Mutating a minibinder against a response regulator receiver domain

The binder covers a largely hydrophobic patch on a response regulator receiver domain-containing protein from Reichenbachiella. The patch combines an isoleucine-rich helical surface with neighboring loops, and includes a glutamate and a lysine.

Target sequence: MTVLYVDDESIPRIIFEKIFDPKYSIMMADSGQEALKKLTQIKDDFIVIISDMRMPGMDGVDFIQEARAKYNNIECFILTSMDGEPKIQQAVEDSLISKVFHKPLNAAEVEAAIEAAVSRVA

Starting binder sequence: MSRRNIRVIERIIRREAGRGSKPVEIGEEVVEYMLRQGLTSSDYTYVYNALRKVLKNKKRAEEAMLALIKIMRAQ

Structure prediction before any mutation:
């Protein structure tokens, strides 16, 4: 299982790596387009996607919609600093996104969500 | 991370910024507190959020955070 973390800002990517790299196989992308490209390179049979919502060009929901059009072995989460965002709410209602994480990211919450996703596929 | 630790970290950042400390120096003061409290890389997201909130300047917050991470890795 691979965790794909998508965030256009470098410090959040460094932090995510420092928290989770020892436990999970992690791949990073700095945009939705780079993330789509990296998805073609992942050979694992299950992928957890954690994407920031706000990114230049392609936002996190747009990215996840495109990813789900091509892959059915993915579990998707959005990270946001805003409450009540209609586009995210609709994505949850459409089952595109399993859970929304609010900044600042809680390491234990993220780990619990990853482990629950792994359990559901097992 | 506890609400108390978040409030103390924010206070440290405000104090250092108010006396004109450079971002590296702010990172040094925050990491000193983190080490005393046994905080770890698992707390980095809260620390970065505090830096962004208090400094209200992305570049300064990033510089302080990088300095902090460098010191934590040297332990």
């Amino acid at each position: 299982m691979t965790v794909l973390y998508v965030d256009d800002e470098s410090i959040p990517r460094i932090i995510f790596e420092k928290i989770f790299d020892p436990k999970y196989s992690i791949m990073m992308a700095d945009s939705g387009q780079e993330a789509l490209k990296k998805l073609t390179q992942i050979k694992d049979d299950f992928i957890v996607i954690i994407s920031d919502m706000r990114m230049p060009g392609m936002d996190g929901v747009d990215f996840i919609q495109e990813a789900r059009a091509k892959y059915n072995n993915i579990e998707c989460f959005i990270l946001t600093s805003m409450d009540g965002e209609p586009k995210i709410q609709q994505a949850v209602e459409d089952s595109l996104i399993s859970k929304v994480f609010h900044k600042p990211l809680n390491a234990a919450e993220v780990e619990a969500a990853i482990e629950a996703a792994v359990s559901r596929v097992a | 991370m506890s609400r108390r630790n978040i409030r103390v970290i924010e206070r440290i950042i405000r104090r250092e910024a108010g006396r004109g400390s450079k971002p590296v120096e702010i990172g040094e003061e925050v990491v000193e507190y983190m080490l005393r409290q046994g905080l770890t890389s698992s707390d980095y997201t809260y620390v970065y959020n505090a830096l962004r909130k208090v400094l209200k300047n992305k570049k300064r917050a990033e510089e302080a955070m990088l300095a902090l991470i460098k010191i934590m890795r040297a332990q």

The 75-residue minibinder faces the target with helices 3 and 4. All structures and outcomes are computed, not measured, with binding changes reflecting how a structure prediction model scores each variant's interface. Each design mutates the parent sequence, meaning the best binder so far.

1. Binder Lys58, in helix 4, forms a salt bridge with target Glu9. What does K58T do?

Prediction: The design scores far below the parent sequence. Thr58 has no lasting contact with the target, probably because a short, neutral side chain can neither reach the glutamate nor complement its charge.

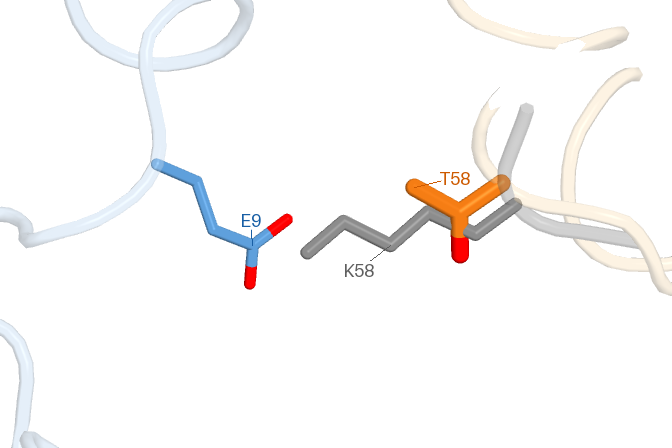
K58T beside target Glu9, with the old side chain in gray, the new one in orange and target residues in blue. These views use one predicted model apiece and draw its polar contacts as dashes; some don't hold up in repeat predictions, and the text doesn't count them.

2. Binder Tyr44, in helix 3, rests against target Ile15 and Lys18. How does Y44M fare?

Prediction: It is predicted to bind more tightly, and Y44M is carried forward. Met44 keeps the contact with target Ile15, while neither it nor binder Arg73 now lies against target Lys18. Flexible methionine may settle well on the isoleucine, but the contacts alone do not explain the gain.

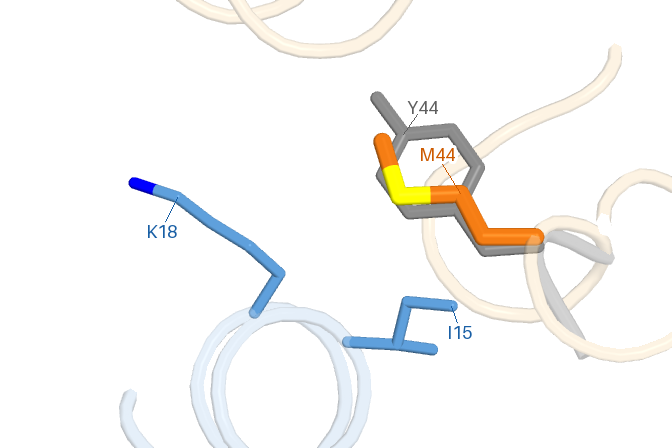
Y44M with target Ile15 and Lys18.

3. Binder Tyr46, in helix 3, covers target Pro104 and hydrogen bonds to target Asn106. What follows from Y46V?

Prediction: This design is far inferior by the score. Val46 only grazes the proline and makes no hydrogen bond, suggesting that valine lacks both the reach and the polar tip suited to this loop.

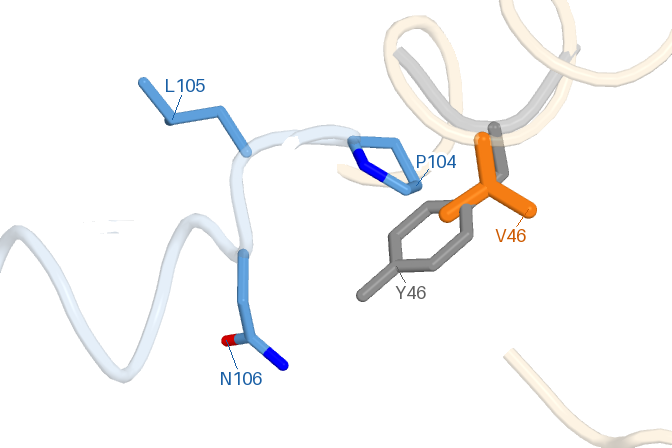
Y46V with target Pro104, Leu105 and Asn106.

4. What if Y46L puts leucine in place of that same tyrosine, which touches target Pro104 and Asn106?

Prediction: Binding is predicted to be much weaker. Leu46 does sit against the proline, but cannot hydrogen bond to the asparagine. Hydrophobic contact alone seems a poor substitute for tyrosine's ring and hydroxyl.

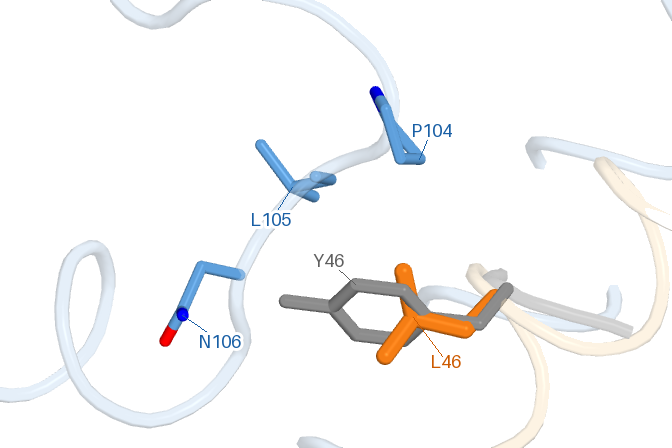
Y46L with target Pro104, Leu105 and Asn106.

5. Binder Met44 leans on target Ile15. How does M44I compare?

Prediction: It scores far below the parent sequence. The binder cannot be placed reliably, so there are no new contacts to interpret. Isoleucine branches next to the backbone and may fit this helical position poorly.

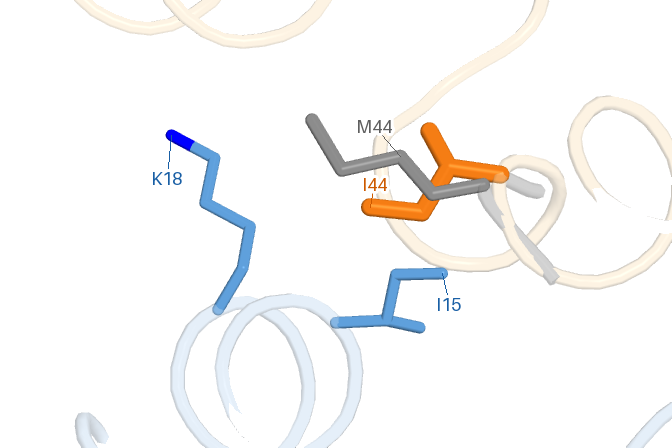
M44I with target Ile15 and Lys18.

6. Binder Ala17 in helix 1 and Arg36 in helix 2 make no consistent contact with the target. What does A17S+R36A change?

Prediction: The score is about level, and neither mutation is kept. Ser17 and Ala36 also stay out of the interface, which probably explains why they matter so little.

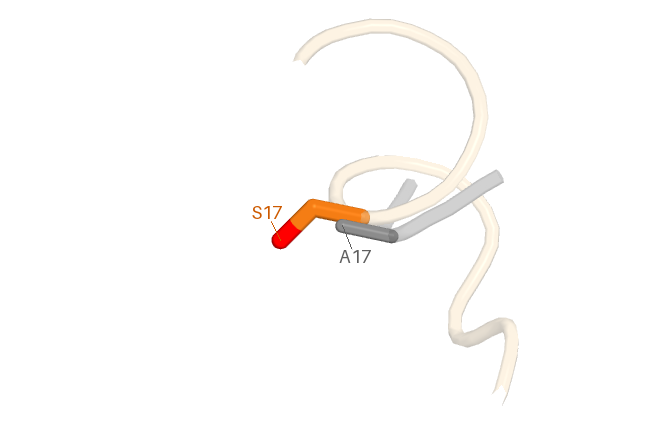
A17S, with no target residue near enough to be drawn.

7. Binder Tyr48, in helix 3, lies across target Ile11, Pro12 and Ile15. What is the effect of Y48I?

Prediction: The design is predicted to bind far more weakly, and its position on the target becomes uncertain. A plausible reason is that isoleucine, though hydrophobic, cannot span the surface that the broad ring covers.

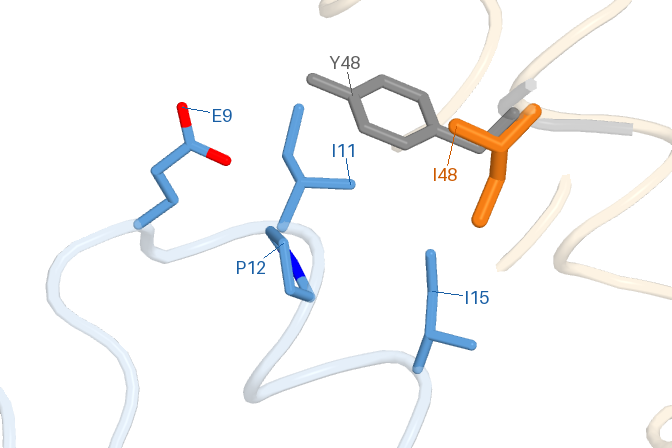
Y48I with target Glu9, Ile11, Pro12 and Ile15.

8. Binder Glu62, in helix 4, touches target Ile11 and sits near the like charge of target Glu9. How does Y48S+E62Y fare, which also replaces the ring over target Ile11, Pro12 and Ile15?

Prediction: By the score it is far inferior, and no dependable binding arrangement emerges. Losing Tyr48 could suffice, given design 7, but the effect of E62Y cannot be separated.

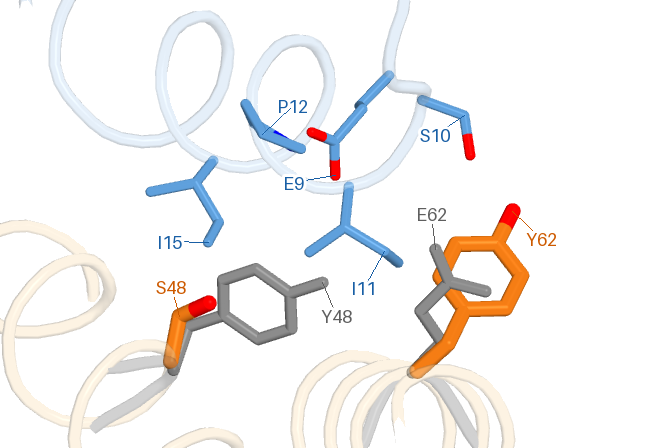
Y48S+E62Y laid onto the parent sequence's pose, with target Glu9, Ile11, Pro12 and Ile15.

9. Binder Ser41, in helix 3, touches target Lys18. What happens with S41R?

Prediction: Predicted binding is essentially unchanged, and Ser41 stays. Arg41 keeps the contact and adds a hydrogen bond to the lysine's backbone. The cost of fixing a long, positive side chain near a lysine may cancel that benefit.

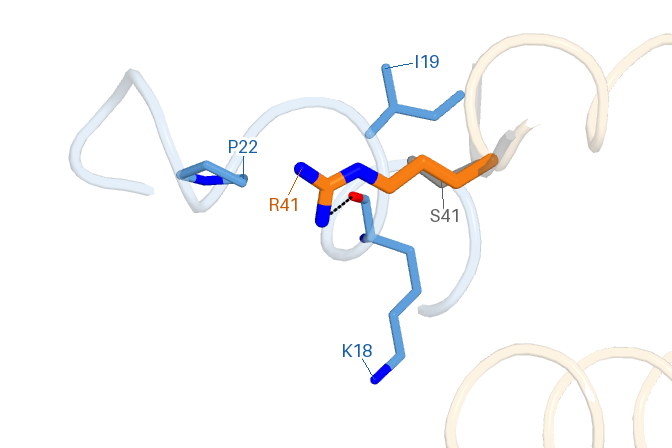
S41R with target Lys18, Ile19 and Pro22.

10. Binder Met65, in helix 4, meets target Ile11 and Ile15. Where does M65I stand?

Prediction: It scores about the same as the parent sequence and is not adopted. Ile65 retains target Ile11 but loses Ile15, so that longer reach appears dispensable.

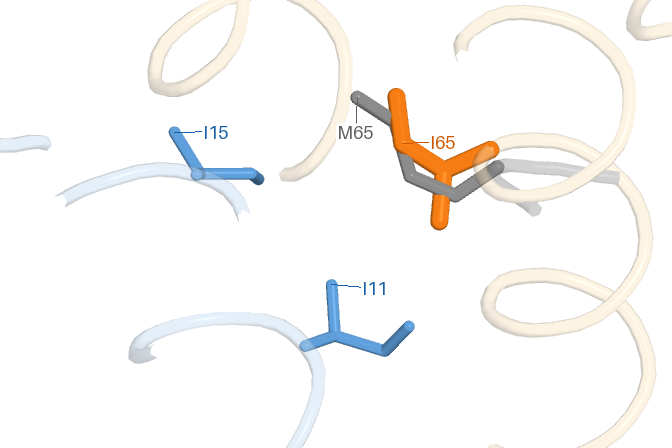
M65I with target Ile11 and Ile15.

11. Binder Leu66, also in helix 4, presses against target Ile11. What does L66V do?

Prediction: This design is predicted to bind more weakly. Val66 scarcely reaches the isoleucine, so the shorter side chain probably loosens the hydrophobic packing.

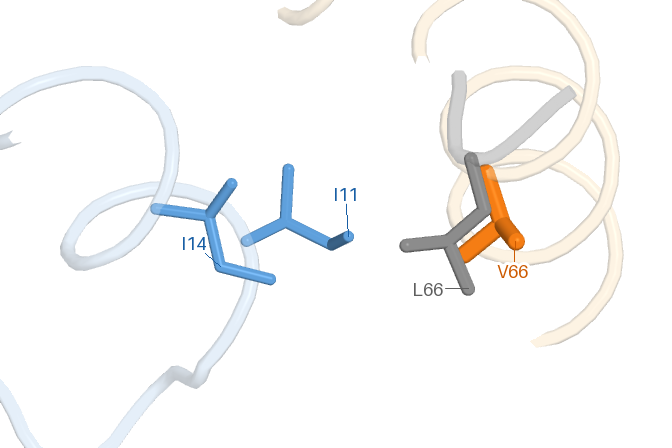
L66V with target Ile11 and Ile14.

12. Binder Thr45, in helix 3, sits against target Pro104 and Leu105 and hydrogen bonds to the leucine's backbone. How does T45S compare?

Prediction: It scores above the parent sequence, and T45S is carried forward. Ser45 touches both loop residues without the hydrogen bond, and binder Met44 gains contact with target Lys18. Removing threonine's methyl group may let helix 3 seat more comfortably.

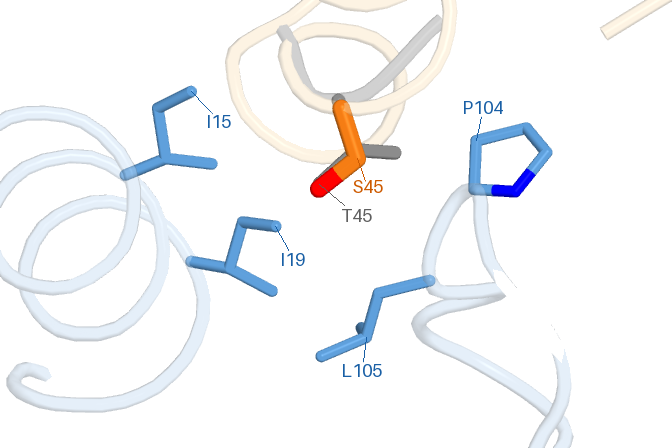
T45S with target Ile15, Ile19, Pro104 and Leu105.

13. Binder Met44 now touches target Ile15 and Lys18, while binder Arg73, in helix 4, holds its positive charge near that lysine. What comes of M44Y+R73E?

Prediction: The design is superior by the score, and both mutations enter the parent sequence. Tyr44 touches the same residues as methionine, Glu73 lies against target Lys18 in a salt bridge, and binder Ser45 gains a hydrogen bond to the backbone of target Leu105. Turning repulsion into attraction is a plausible explanation, though this design isolates neither mutation.

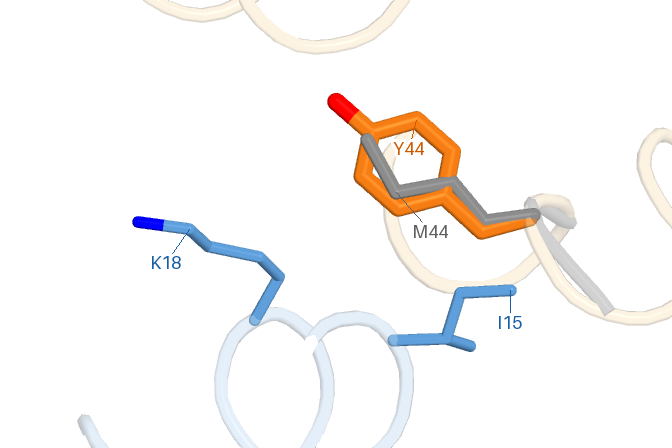
M44Y with target Ile15 and Lys18.

14. Binder Ser45 touches target Pro104 and Leu105 and bonds to the latter's backbone, while binder Tyr46 engages target Pro104 and Asn106. How does S45I+Y46L fare?

Prediction: It is predicted to bind much more weakly. Ile45 keeps the loop contacts and reaches target Ile19 but loses the hydrogen bond, and Leu46 has no stable contact. Y46L is already damaging alone in design 4, so the share due to S45I is unclear.

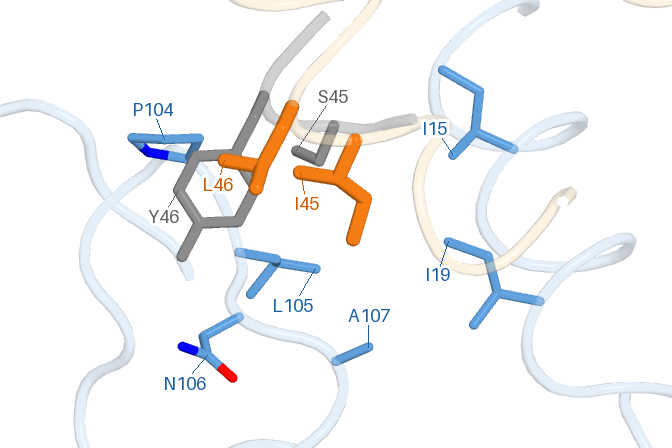
S45I+Y46L with target Ile19, Pro104, Leu105 and Asn106 among the surrounding residues.

15. Binder Ser45 contacts target Pro104 and Leu105, and binder Glu73 pairs with target Lys18. What is the effect of S45I+E73Q?

Prediction: The score falls far below that of the parent sequence. Ile45 touches target Ile15 and Pro104 but leaves Leu105, and Gln73 merely brushes the lysine. Binder Ser41 loses its packing and backbone hydrogen bond with target Lys18, and binder Tyr46 comes off the proline. Extra bulk may displace helix 3 while the neutral amide gives up the salt bridge; either could contribute.

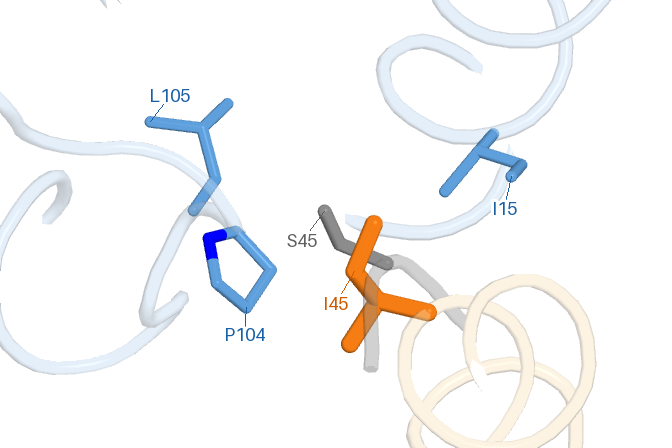
S45I with target Ile15, Pro104 and Leu105.

16. Binder Tyr44 lies against target Ile15 and Lys18. What does Y44E do?

Prediction: This design is inferior by the score. Glu44 keeps the isoleucine contact and forms a salt bridge with the lysine. Binder Tyr48 gains a hydrogen bond to target Glu9 but leaves target Ile15, binder Ile69 meets target Ile14, and binder Ser41 and Ser45 lose their hydrogen bonds to the target backbone. The rearrangement seems to cost more than the new charge pair provides.

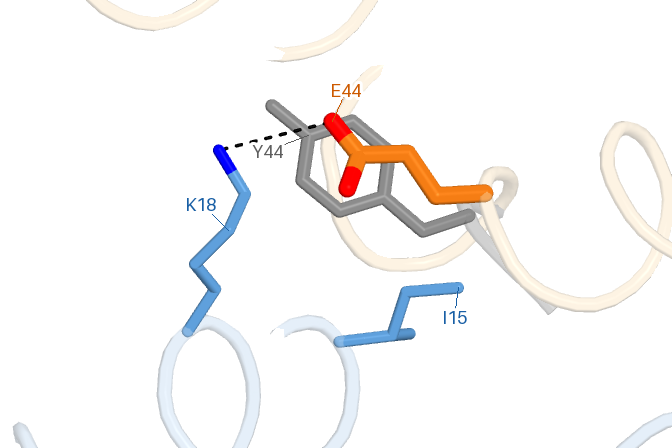
Y44E with target Ile15 and Lys18.

17. Binder Tyr46 engages target Pro104 and Asn106, and binder Arg52, also in helix 3, forms a salt bridge with target Glu9. Where does Y46M+R52Y stand?

Prediction: It scores below the parent sequence. Met46 stays on the proline without a hydrogen bond to the asparagine, and Tyr52 makes no persistent contact. Either lost polar interaction could be responsible.

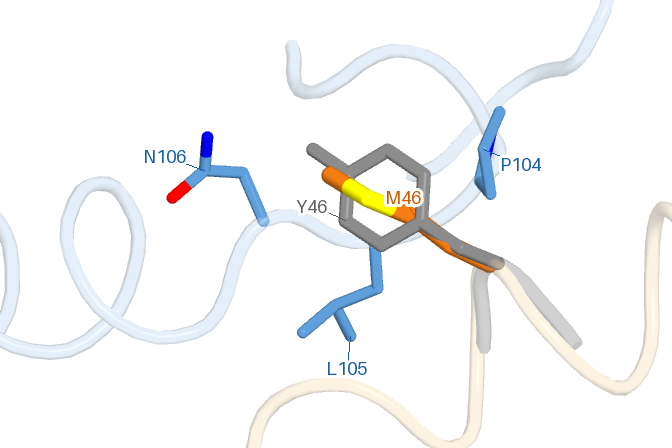
Y46M with target Pro104, Leu105 and Asn106.

18. Binder Tyr44 touches target Ile15 and Lys18, and binder Glu73 lies against that lysine in a salt bridge. What follows from Y44F+E73D?

Prediction: The design is predicted to bind about as tightly, and the parent sequence stands. Phe44 keeps the ring's contacts, and Asp73 keeps the salt bridge without the packing. This suggests that the ring and negative charge matter more than the hydroxyl or the acid's length.

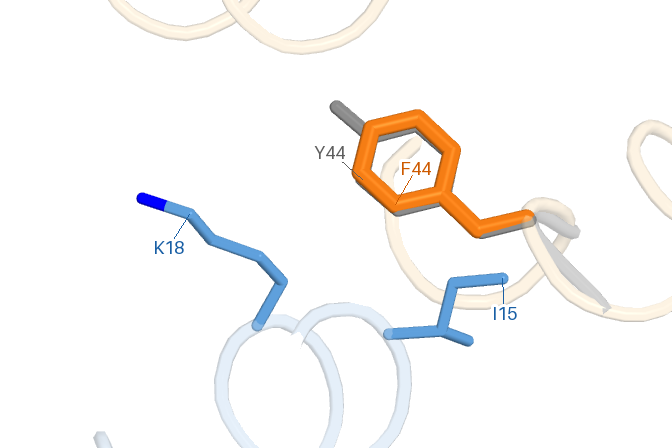
Y44F with target Ile15 and Lys18.

The best overall is design 13, which scores far above the start and has a confidently predicted interface. Because position 44 returns to tyrosine, its net change is T45S+R73E.

Final binder sequence: MSRRNIRVIERIIRREAGRGSKPVEIGEEVVEYMLRQGLTSSDYSYVYNALRKVLKNKKRAEEAMLALIKIMEAQ

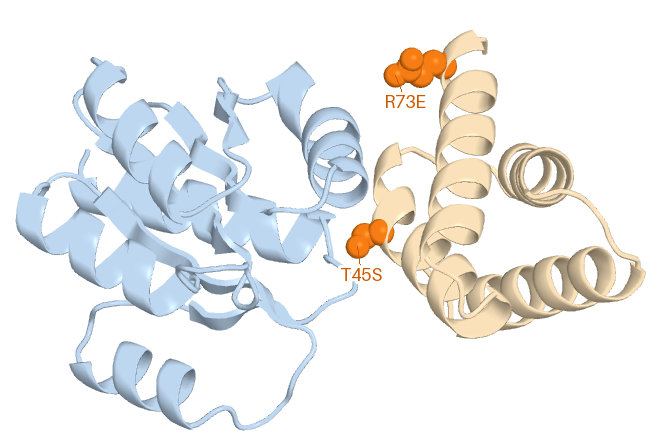
The whole final complex, with the target in pale blue, the binder in pale orange and side chains that differ from the start as orange spheres.

Against this target, the predictions favor hydrophobic cover of the helical surface, flanked by complementary charges. Binder Tyr48 supplies a broad ring over target Ile11, Pro12 and Ile15, supported by leucine rather than valine at binder position 66 and methionine or isoleucine at 65. Binder position 44 accepts methionine or an aromatic ring against target Ile15. At the target loop from Pro104 to Asn106, the preference is for a small serine at binder position 45 and a hydrogen-bonding tyrosine at 46.

For the charges, the predictions favor binder Lys58 and Arg52 opposite target Glu9, and an acidic residue at binder position 73 opposite target Lys18, although the evidence for 52 and 73 comes only from paired mutations. They argue against removing the binder's tyrosines at 46 and 48, replacing Lys58 with a short neutral residue, and placing isoleucine or glutamate at 44. Isoleucine at 45 is also suspect, since both paired designs containing it score far below their parent sequence.